# Minibinder designs against a DUF7793 domain-containing protein

The target was a DUF7793 domain-containing protein from Chitinophagaceae.

Target sequence: MELDTPYLHLRIKDNLLVGTYPGNLHIDLDIAHAIVRTRLSFTGGRNMPSIIMSQGVVSMDKPAREYLASEEGTLGLSASAIVVSSPFSRFLGNFFLRVNKPRKMPVKIFTDRLRAEEWLQQFIQQD

Starting binder: SELEESIKEAQKLIKEVIRLNPKPTAEDKMVAKNFDEAAKDFTDENIPVIKEVIETLKKFVKALQ

This is the structural model for those sequences.
Amino acid sequence: MELDTPYLHLRIKDNLLVGTYPGNLHIDLDIAHAIVRTRLSFTGGRNMPSIIMSQGVVSMDKPAREYLASEEGTLGLSASAIVVSSPFSRFLGNFFLRVNKPRKMPVKIFTDRLRAEEWLQQFIQQD
Amino acid sequence: SELEESIKEAQKLIKEVIRLNPKPTAEDKMVAKNFDEAAKDFTDENIPVIKEVIETLKKFVKALQ
Repeated sequence: MELDTPYLHLRIKDNLLVGTYPGNLHIDLDIAHAIVRTRLSFTGGRNMPSIIMSQGVVSMDKPAREYLASEEGTLGLSASAIVVSSPFSRFLGNFFLRVNKPRKMPVKIFTDRLRAEEWLQQFIQQD
Repeated sequence: SELEESIKEAQKLIKEVIRLNPKPTAEDKMVAKNFDEAAKDFTDENIPVIKEVIETLKKFVKALQ
């Protein structure tokens, strides 16, 4: 099951929601709203752990970051693993997660997709 | 203030990591810019985590030299 849009590719693999951003993506508030709407429509309201391949994103403005981190912006996600391309981006990205207000679901940033998938296993199969 | 000094030191080290990297990614540049934006909203509550970031940034700088 797959869905492709100009700002987001979604598929389900091994009970994980796999999201991929296209190259040269600038995420503003309008695109952030579209991302969430598309995700909710695609999953049909299921609460799923997600892995986000974010290497295509070149900018995200502050309102978009805040919306995607909000309660509404995290609907339908039980956890989120974000895959980035460098250890520096992973480190500084995880710092941002610590200094922002707490989210209701776990988020963690990885450079290795397999480690991200491994971490997400604990959130498959609601207890 | 201690907050301002911690922020300035972190910003200096982030710029140094970018400068020492011969091929920084678009993500690296974006997170560096996001740090500058987020720093406007930091408070004294954030000082301990900023100091942790400073120590790790020093390790990144050392590794790139």

Nothing was measured at the bench, and all structures and effects on binding are a model's predictions.

## The aromatic face and its margins

Design 1 changed binder Phe42 to Trp, with no clear change in predicted affinity. This loop residue had rested against target Phe95, and the larger indole also reached target Val99, as did binder Val49. The extra nonpolar contact brought no evident benefit, so the starting sequence remained the baseline.

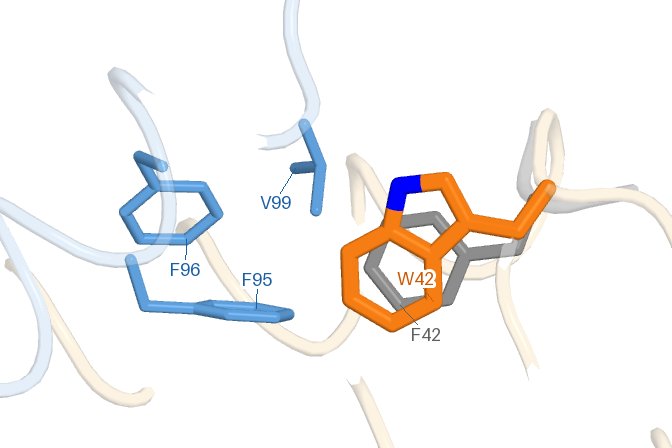
Phe42 to Trp near target Phe95, Phe96 and Val99, with the old side chain gray, the new one orange and target residues blue. Dashes in these pictures mark polar contacts in a single prediction; the text counts only contacts that most of the models share.

Design 2 combined Ile14 to Gln with Ala26 to Leu, making the modelled interaction far weaker than the baseline's. In helix 1, Ile14 had packed against target Leu92, whereas glutamine only grazed Leu92 and Phe88. In helix 2, Leu26 met target Val58 as alanine had. A polar amide beside hydrophobic residues was a plausible cause, although neither substitution was tested alone. Both were dropped.

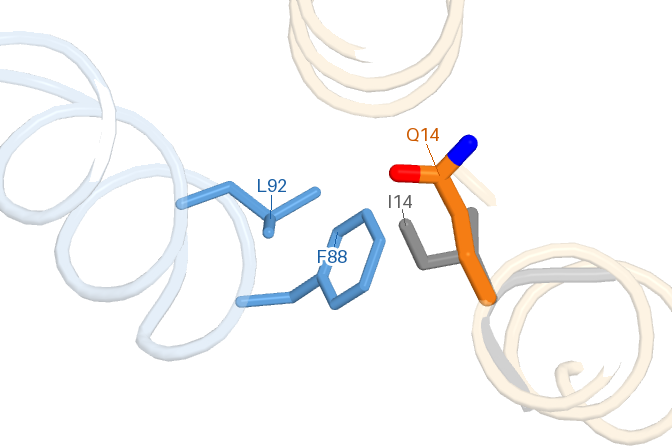
Ile14 to Gln beside target Phe88 and Leu92.

Design 3 brought Val53 to Ala and Phe60 to Trp, both in helix 3. Together they helped predicted binding. Ala53 kept valine's contact with target Phe95 but lost Phe91, while Trp60 covered target Pro87, Phe88 and Phe91 as phenylalanine had. Elsewhere, binder Ile18 gained contact with target Phe88, binder Leu57 lost it, and binder Thr25 formed a hydrogen bond to target Ser85, suggesting that the binder had settled differently. This became the baseline.

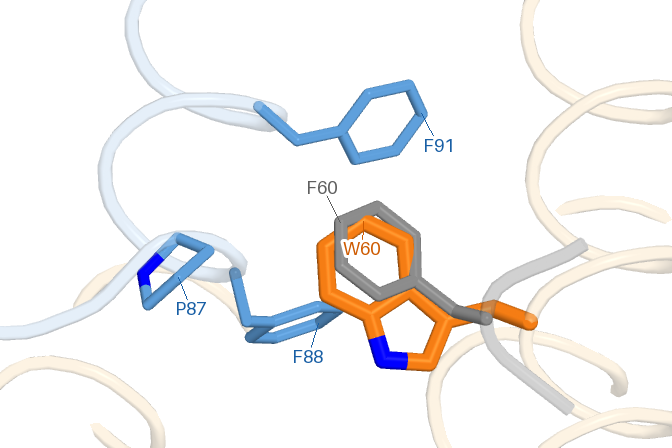
Phe60 to Trp beside target Pro87, Phe88 and Phe91.

Design 4 returned Trp60 to Phe and showed essentially no change in computed affinity. Either ring lay against target Pro87, Phe88 and Phe91, and binder Ala53 now touched Phe91 too. The previous gain therefore probably came from Ala53, perhaps because a small side chain fitted better against the target's rings. The baseline kept Ala53 and Trp60.

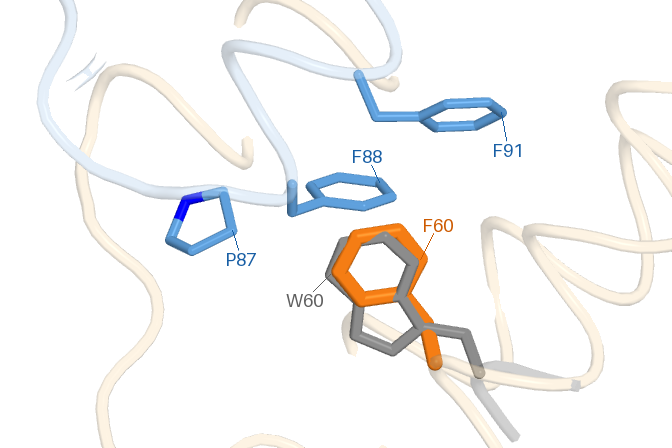
Trp60 to Phe beside target Pro87, Phe88 and Phe91.

## The serine-rich loop and the interface rim

In design 5, Thr25 to His made the predicted interaction weaker than the baseline's. Histidine in this binder loop lay against target Ser85 and Ser86 but lacked threonine's hydrogen bond to Ser85. Nearby, binder Ala26 left target Val58, and binder Glu27 traded its bond to target Ser54 for one to Ser89. The small hydroxyl side chain seemed the better fit, and Thr25 stayed.

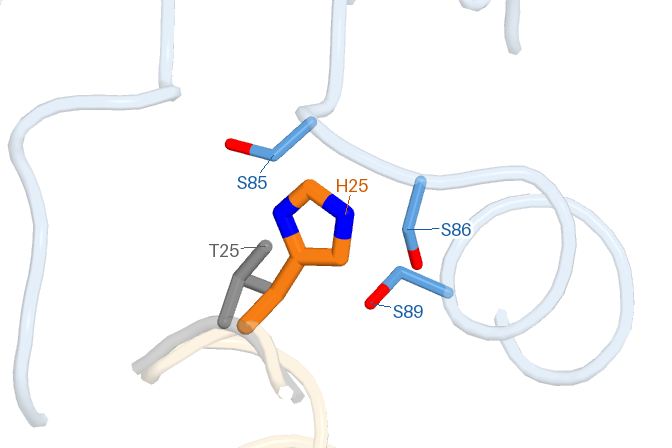
Thr25 to His near target Ser85, Ser86 and Ser89.

Design 6 took Asp28 to Tyr, which badly hurt predicted binding. From helix 2, aspartate had hydrogen-bonded to target Ser86 and to both the side chain and backbone of Ser89. Tyrosine kept only the packing against target Phe88, and binder Thr25 lost its hold on Ser85. A bulky ring probably could not replace a compact carboxylate among these closely spaced donors. Asp28 was retained.

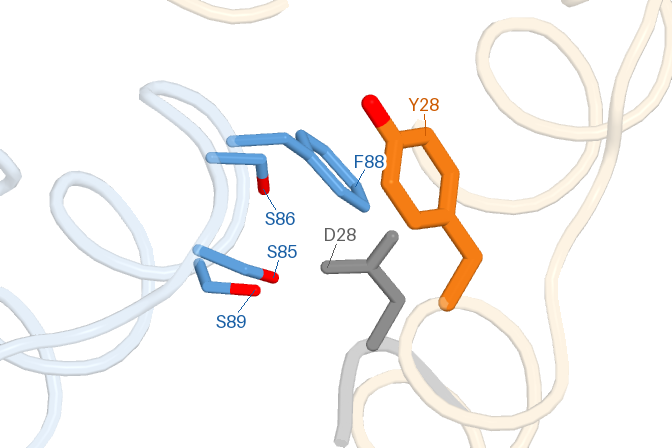
Asp28 to Tyr near target Ser85, Ser86, Phe88 and Ser89.

Design 7, Asn46 to Ser, showed a loss in predicted affinity. Asparagine in helix 3 had leaned on target Val99, which the shorter serine scarcely reached. The distant hydrogen bonds from binder Thr25 to target Ser85 and from binder Glu27 to target Ser54 also disappeared, so the cost may not have been purely local. Asn46 stayed.

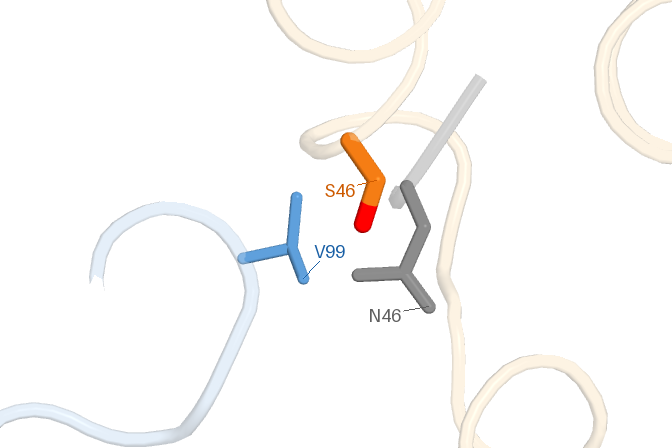
Asn46 to Ser beside target Val99.

Design 8 paired Thr25 to Ile with Met30 to Ser, and the modelled interaction was weaker than the baseline's. Isoleucine had no hydroxyl to offer target Ser85 and only brushed that loop. Met30 in helix 2 had stretched across target Val57, Val58 and Ser59, where serine made little contact. Either loss could have mattered, and neither substitution was kept.

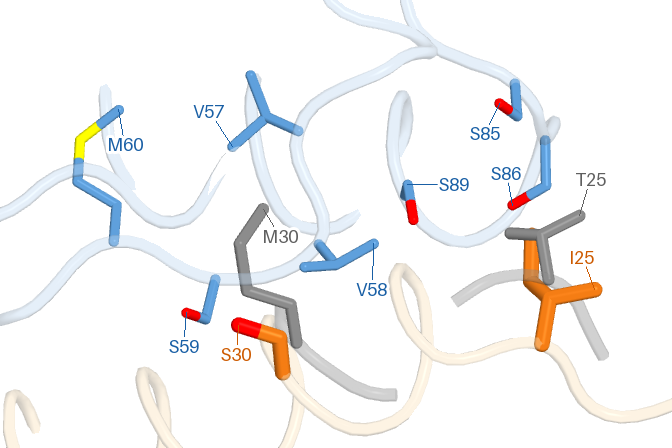
Met30 to Ser and Thr25 to Ile, with target Val57 through Met60, Ser85, Ser86 and Ser89.

Next came design 9, Ala38 to Tyr with Val49 to Asp. The pair hurt predicted binding. In helix 2, Ala38 had hardly touched target Phe96, whereas tyrosine packed against it and hydrogen-bonded to target Arg65. In helix 3, Asp49 formed a salt bridge with target Arg98 and stayed on Val99, but lost valine's contact with Phe95. Burying a charge or crowding in a ring may have outweighed the new bonds. The baseline stood.

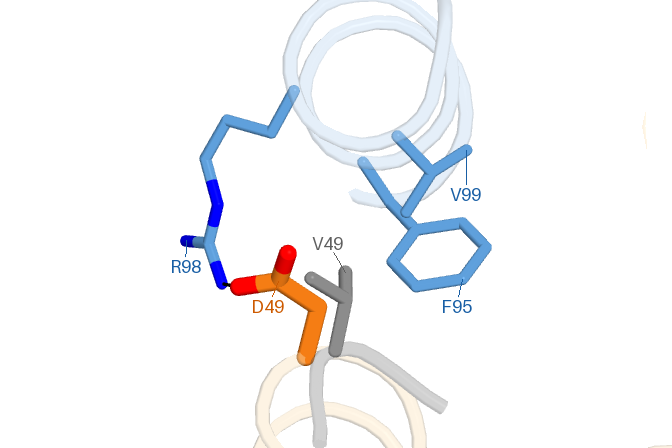
Val49 to Asp near target Phe95, Arg98 and Val99.

## The site between target Ser54 and Ser85

Design 10, Glu27 to Phe, gave about the same computed affinity. Glutamate in helix 2 had hydrogen-bonded to target Ser54 and Ser85. The ring gave up those bonds, kept the packing against Val84, Ser85 and Ser89, and extended it to Ser54, Gln55 and Val57. Broader packing apparently offset the lost polar contacts, and the substitution was not adopted.

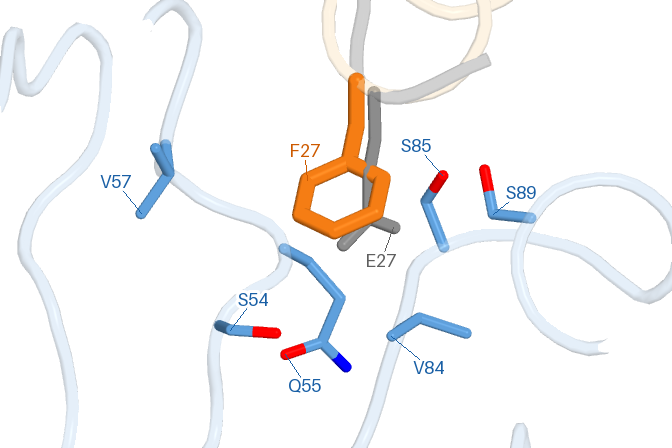
Glu27 to Phe among target Ser54, Gln55, Val57, Val84, Ser85 and Ser89.

In design 11, Glu27 to Gln made the predicted interaction stronger than the baseline's. Glutamine preserved the bonds to target Ser54 and Ser85 and added one to the Ser54 backbone. Unlike a carboxylate, an amide can donate a hydrogen bond to a backbone carbonyl, and it costs less to remove from water. Both properties may have contributed. Gln27 joined the baseline.

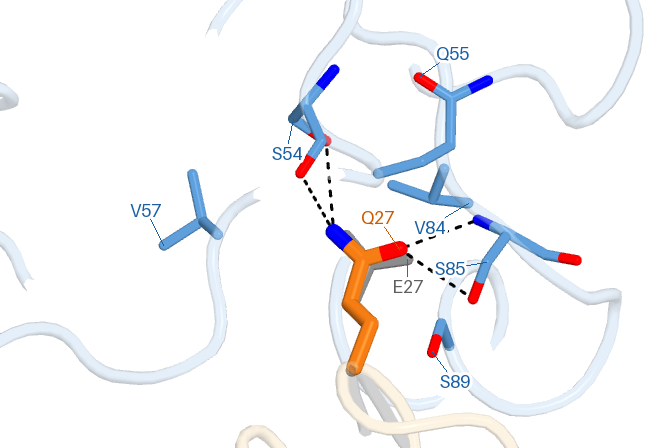
Glu27 to Gln among target Ser54, Gln55, Val57, Val84, Ser85 and Ser89.

## Helix 3 beside target Phe91

Design 12 turned Thr56 to Ile, which left predicted binding about the same. Both branched side chains rested on target Phe91, and replacing the hydroxyl with more hydrocarbon reached no new partner. Thr56 stayed.

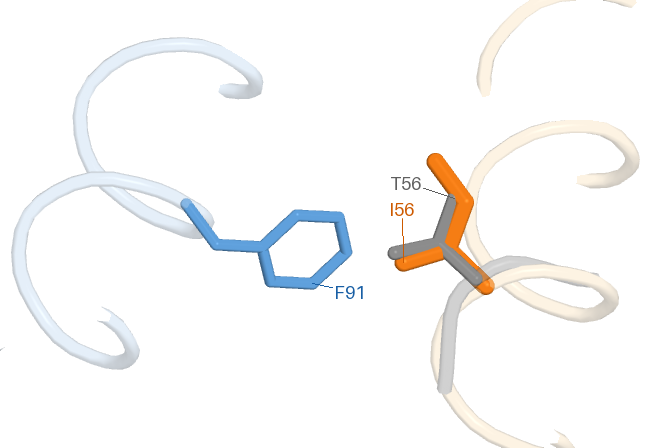
Thr56 to Ile beside target Phe91.

Design 13, Thr56 to Leu, showed no appreciable change in modelled affinity. Leucine generally suits a helix better than threonine, but it too touched only target Phe91 and was not carried forward.

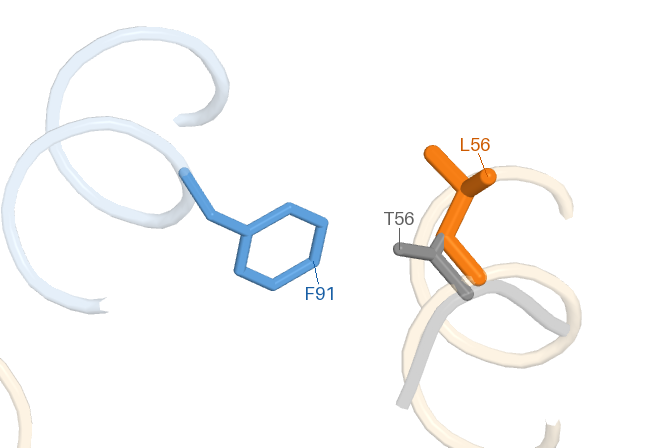
Thr56 to Leu beside target Phe91.

Design 14 combined Gln11 to Lys with Thr56 to Val, leaving the predicted interaction neither stronger nor weaker than the baseline's. Position 11 in helix 1 had no lasting target contact with either side chain, and valine met target Phe91 as threonine had. Position 56 thus appeared indifferent to added hydrophobicity. Neither substitution was kept.

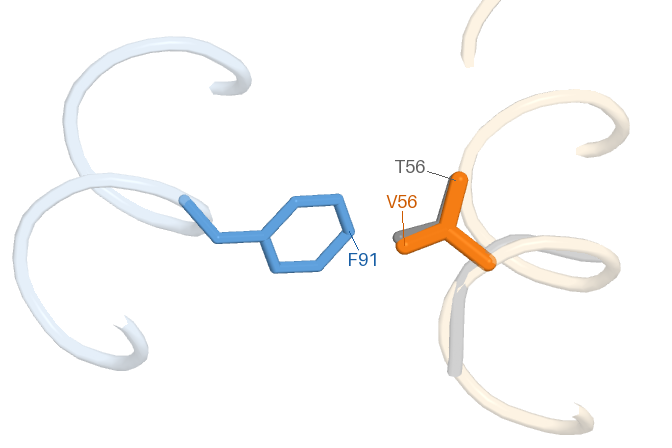
Thr56 to Val beside target Phe91.

## Polar contacts along helices 2 and 3

Design 15 brought Gln27 to Glu and Asn34 to Trp. Together they hurt predicted binding. Glu27 lost the bond to the target's Ser54 backbone. In helix 2, Trp34 exchanged asparagine's hydrogen bond to target Arg65 for one to the Met60 backbone, while still lying against Arg65 and Phe96. Undoing the glutamine could alone account for the loss, so tryptophan was not shown to be harmful. The baseline was unchanged.

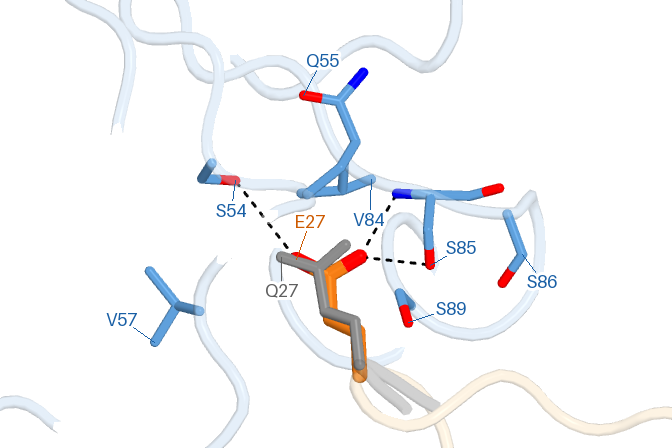
Gln27 to Glu among target Ser54, Gln55, Val57, Val84, Ser85, Ser86 and Ser89.

Design 16, Asp28 to Asn with Glu52 to Met, showed a large loss in predicted affinity. Asn28 still bonded to the side chains of target Ser86 and Ser89, but the backbone-mediated bonds with Ser89 vanished, as did binder Thr25's contact with target Ser85. In helix 3, Met52 only skimmed target Arg98, where glutamate had made a salt bridge. The effects of removing the two charges could not be separated, and both substitutions were dropped.

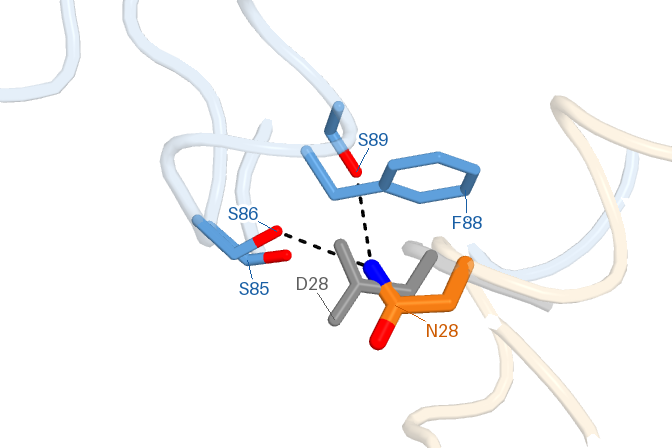
Asp28 to Asn near target Ser85, Ser86, Phe88 and Ser89.

## The whole interface

Design 11 was the best overall, carrying Glu27 to Gln, Val53 to Ala and Phe60 to Trp. It was predicted to bind far better than the starting binder, with a confidently modelled interface.

Final binder: SELEESIKEAQKLIKEVIRLNPKPTAQDKMVAKNFDEAAKDFTDENIPVIKEAIETLKKWVKALQ

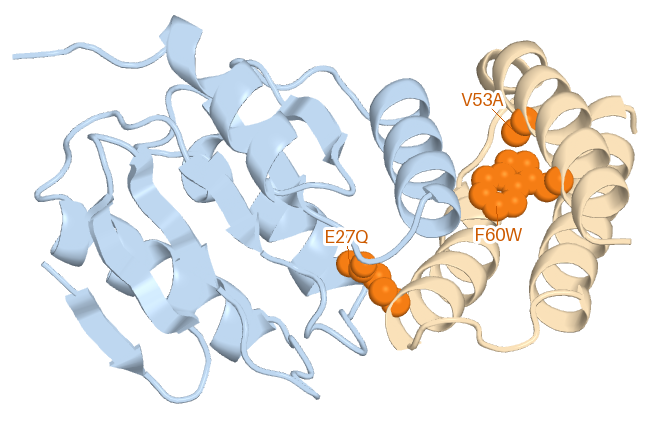
The final complex, with the target pale blue, the binder pale orange and side chains that differ from the start as orange spheres.

At the target's serines, the predictions favored closely fitted polar side chains on the binder: a small hydroxyl at position 25, a neutral amide at 27 bridging target Ser54 and Ser85, and a compact carboxylate at 28 for target Ser86 and Ser89. Both designs that replaced Asp28 fared far worse.

Across the target's hydrophobic face, from Phe88 to Val99, they favored nonpolar cover, apparently with a small residue at binder position 53. Either Phe or Trp served at 42 and 60, position 56 was tolerant, and Asn did better than Ser at 46. The best design also kept Met30 along target Val57 through Ser59, and paired binder Glu37, Asp41 and Glu52 with target Arg65, Lys62 and Arg98, though none of these was tested alone.

The predictions argued against rings at binder positions 25 and 28 and, less certainly because the substitutions came in pairs, against polar residues at 14, 30 and 49 or removing the charge at 52. Additional contacts alone were no assurance of better predicted binding.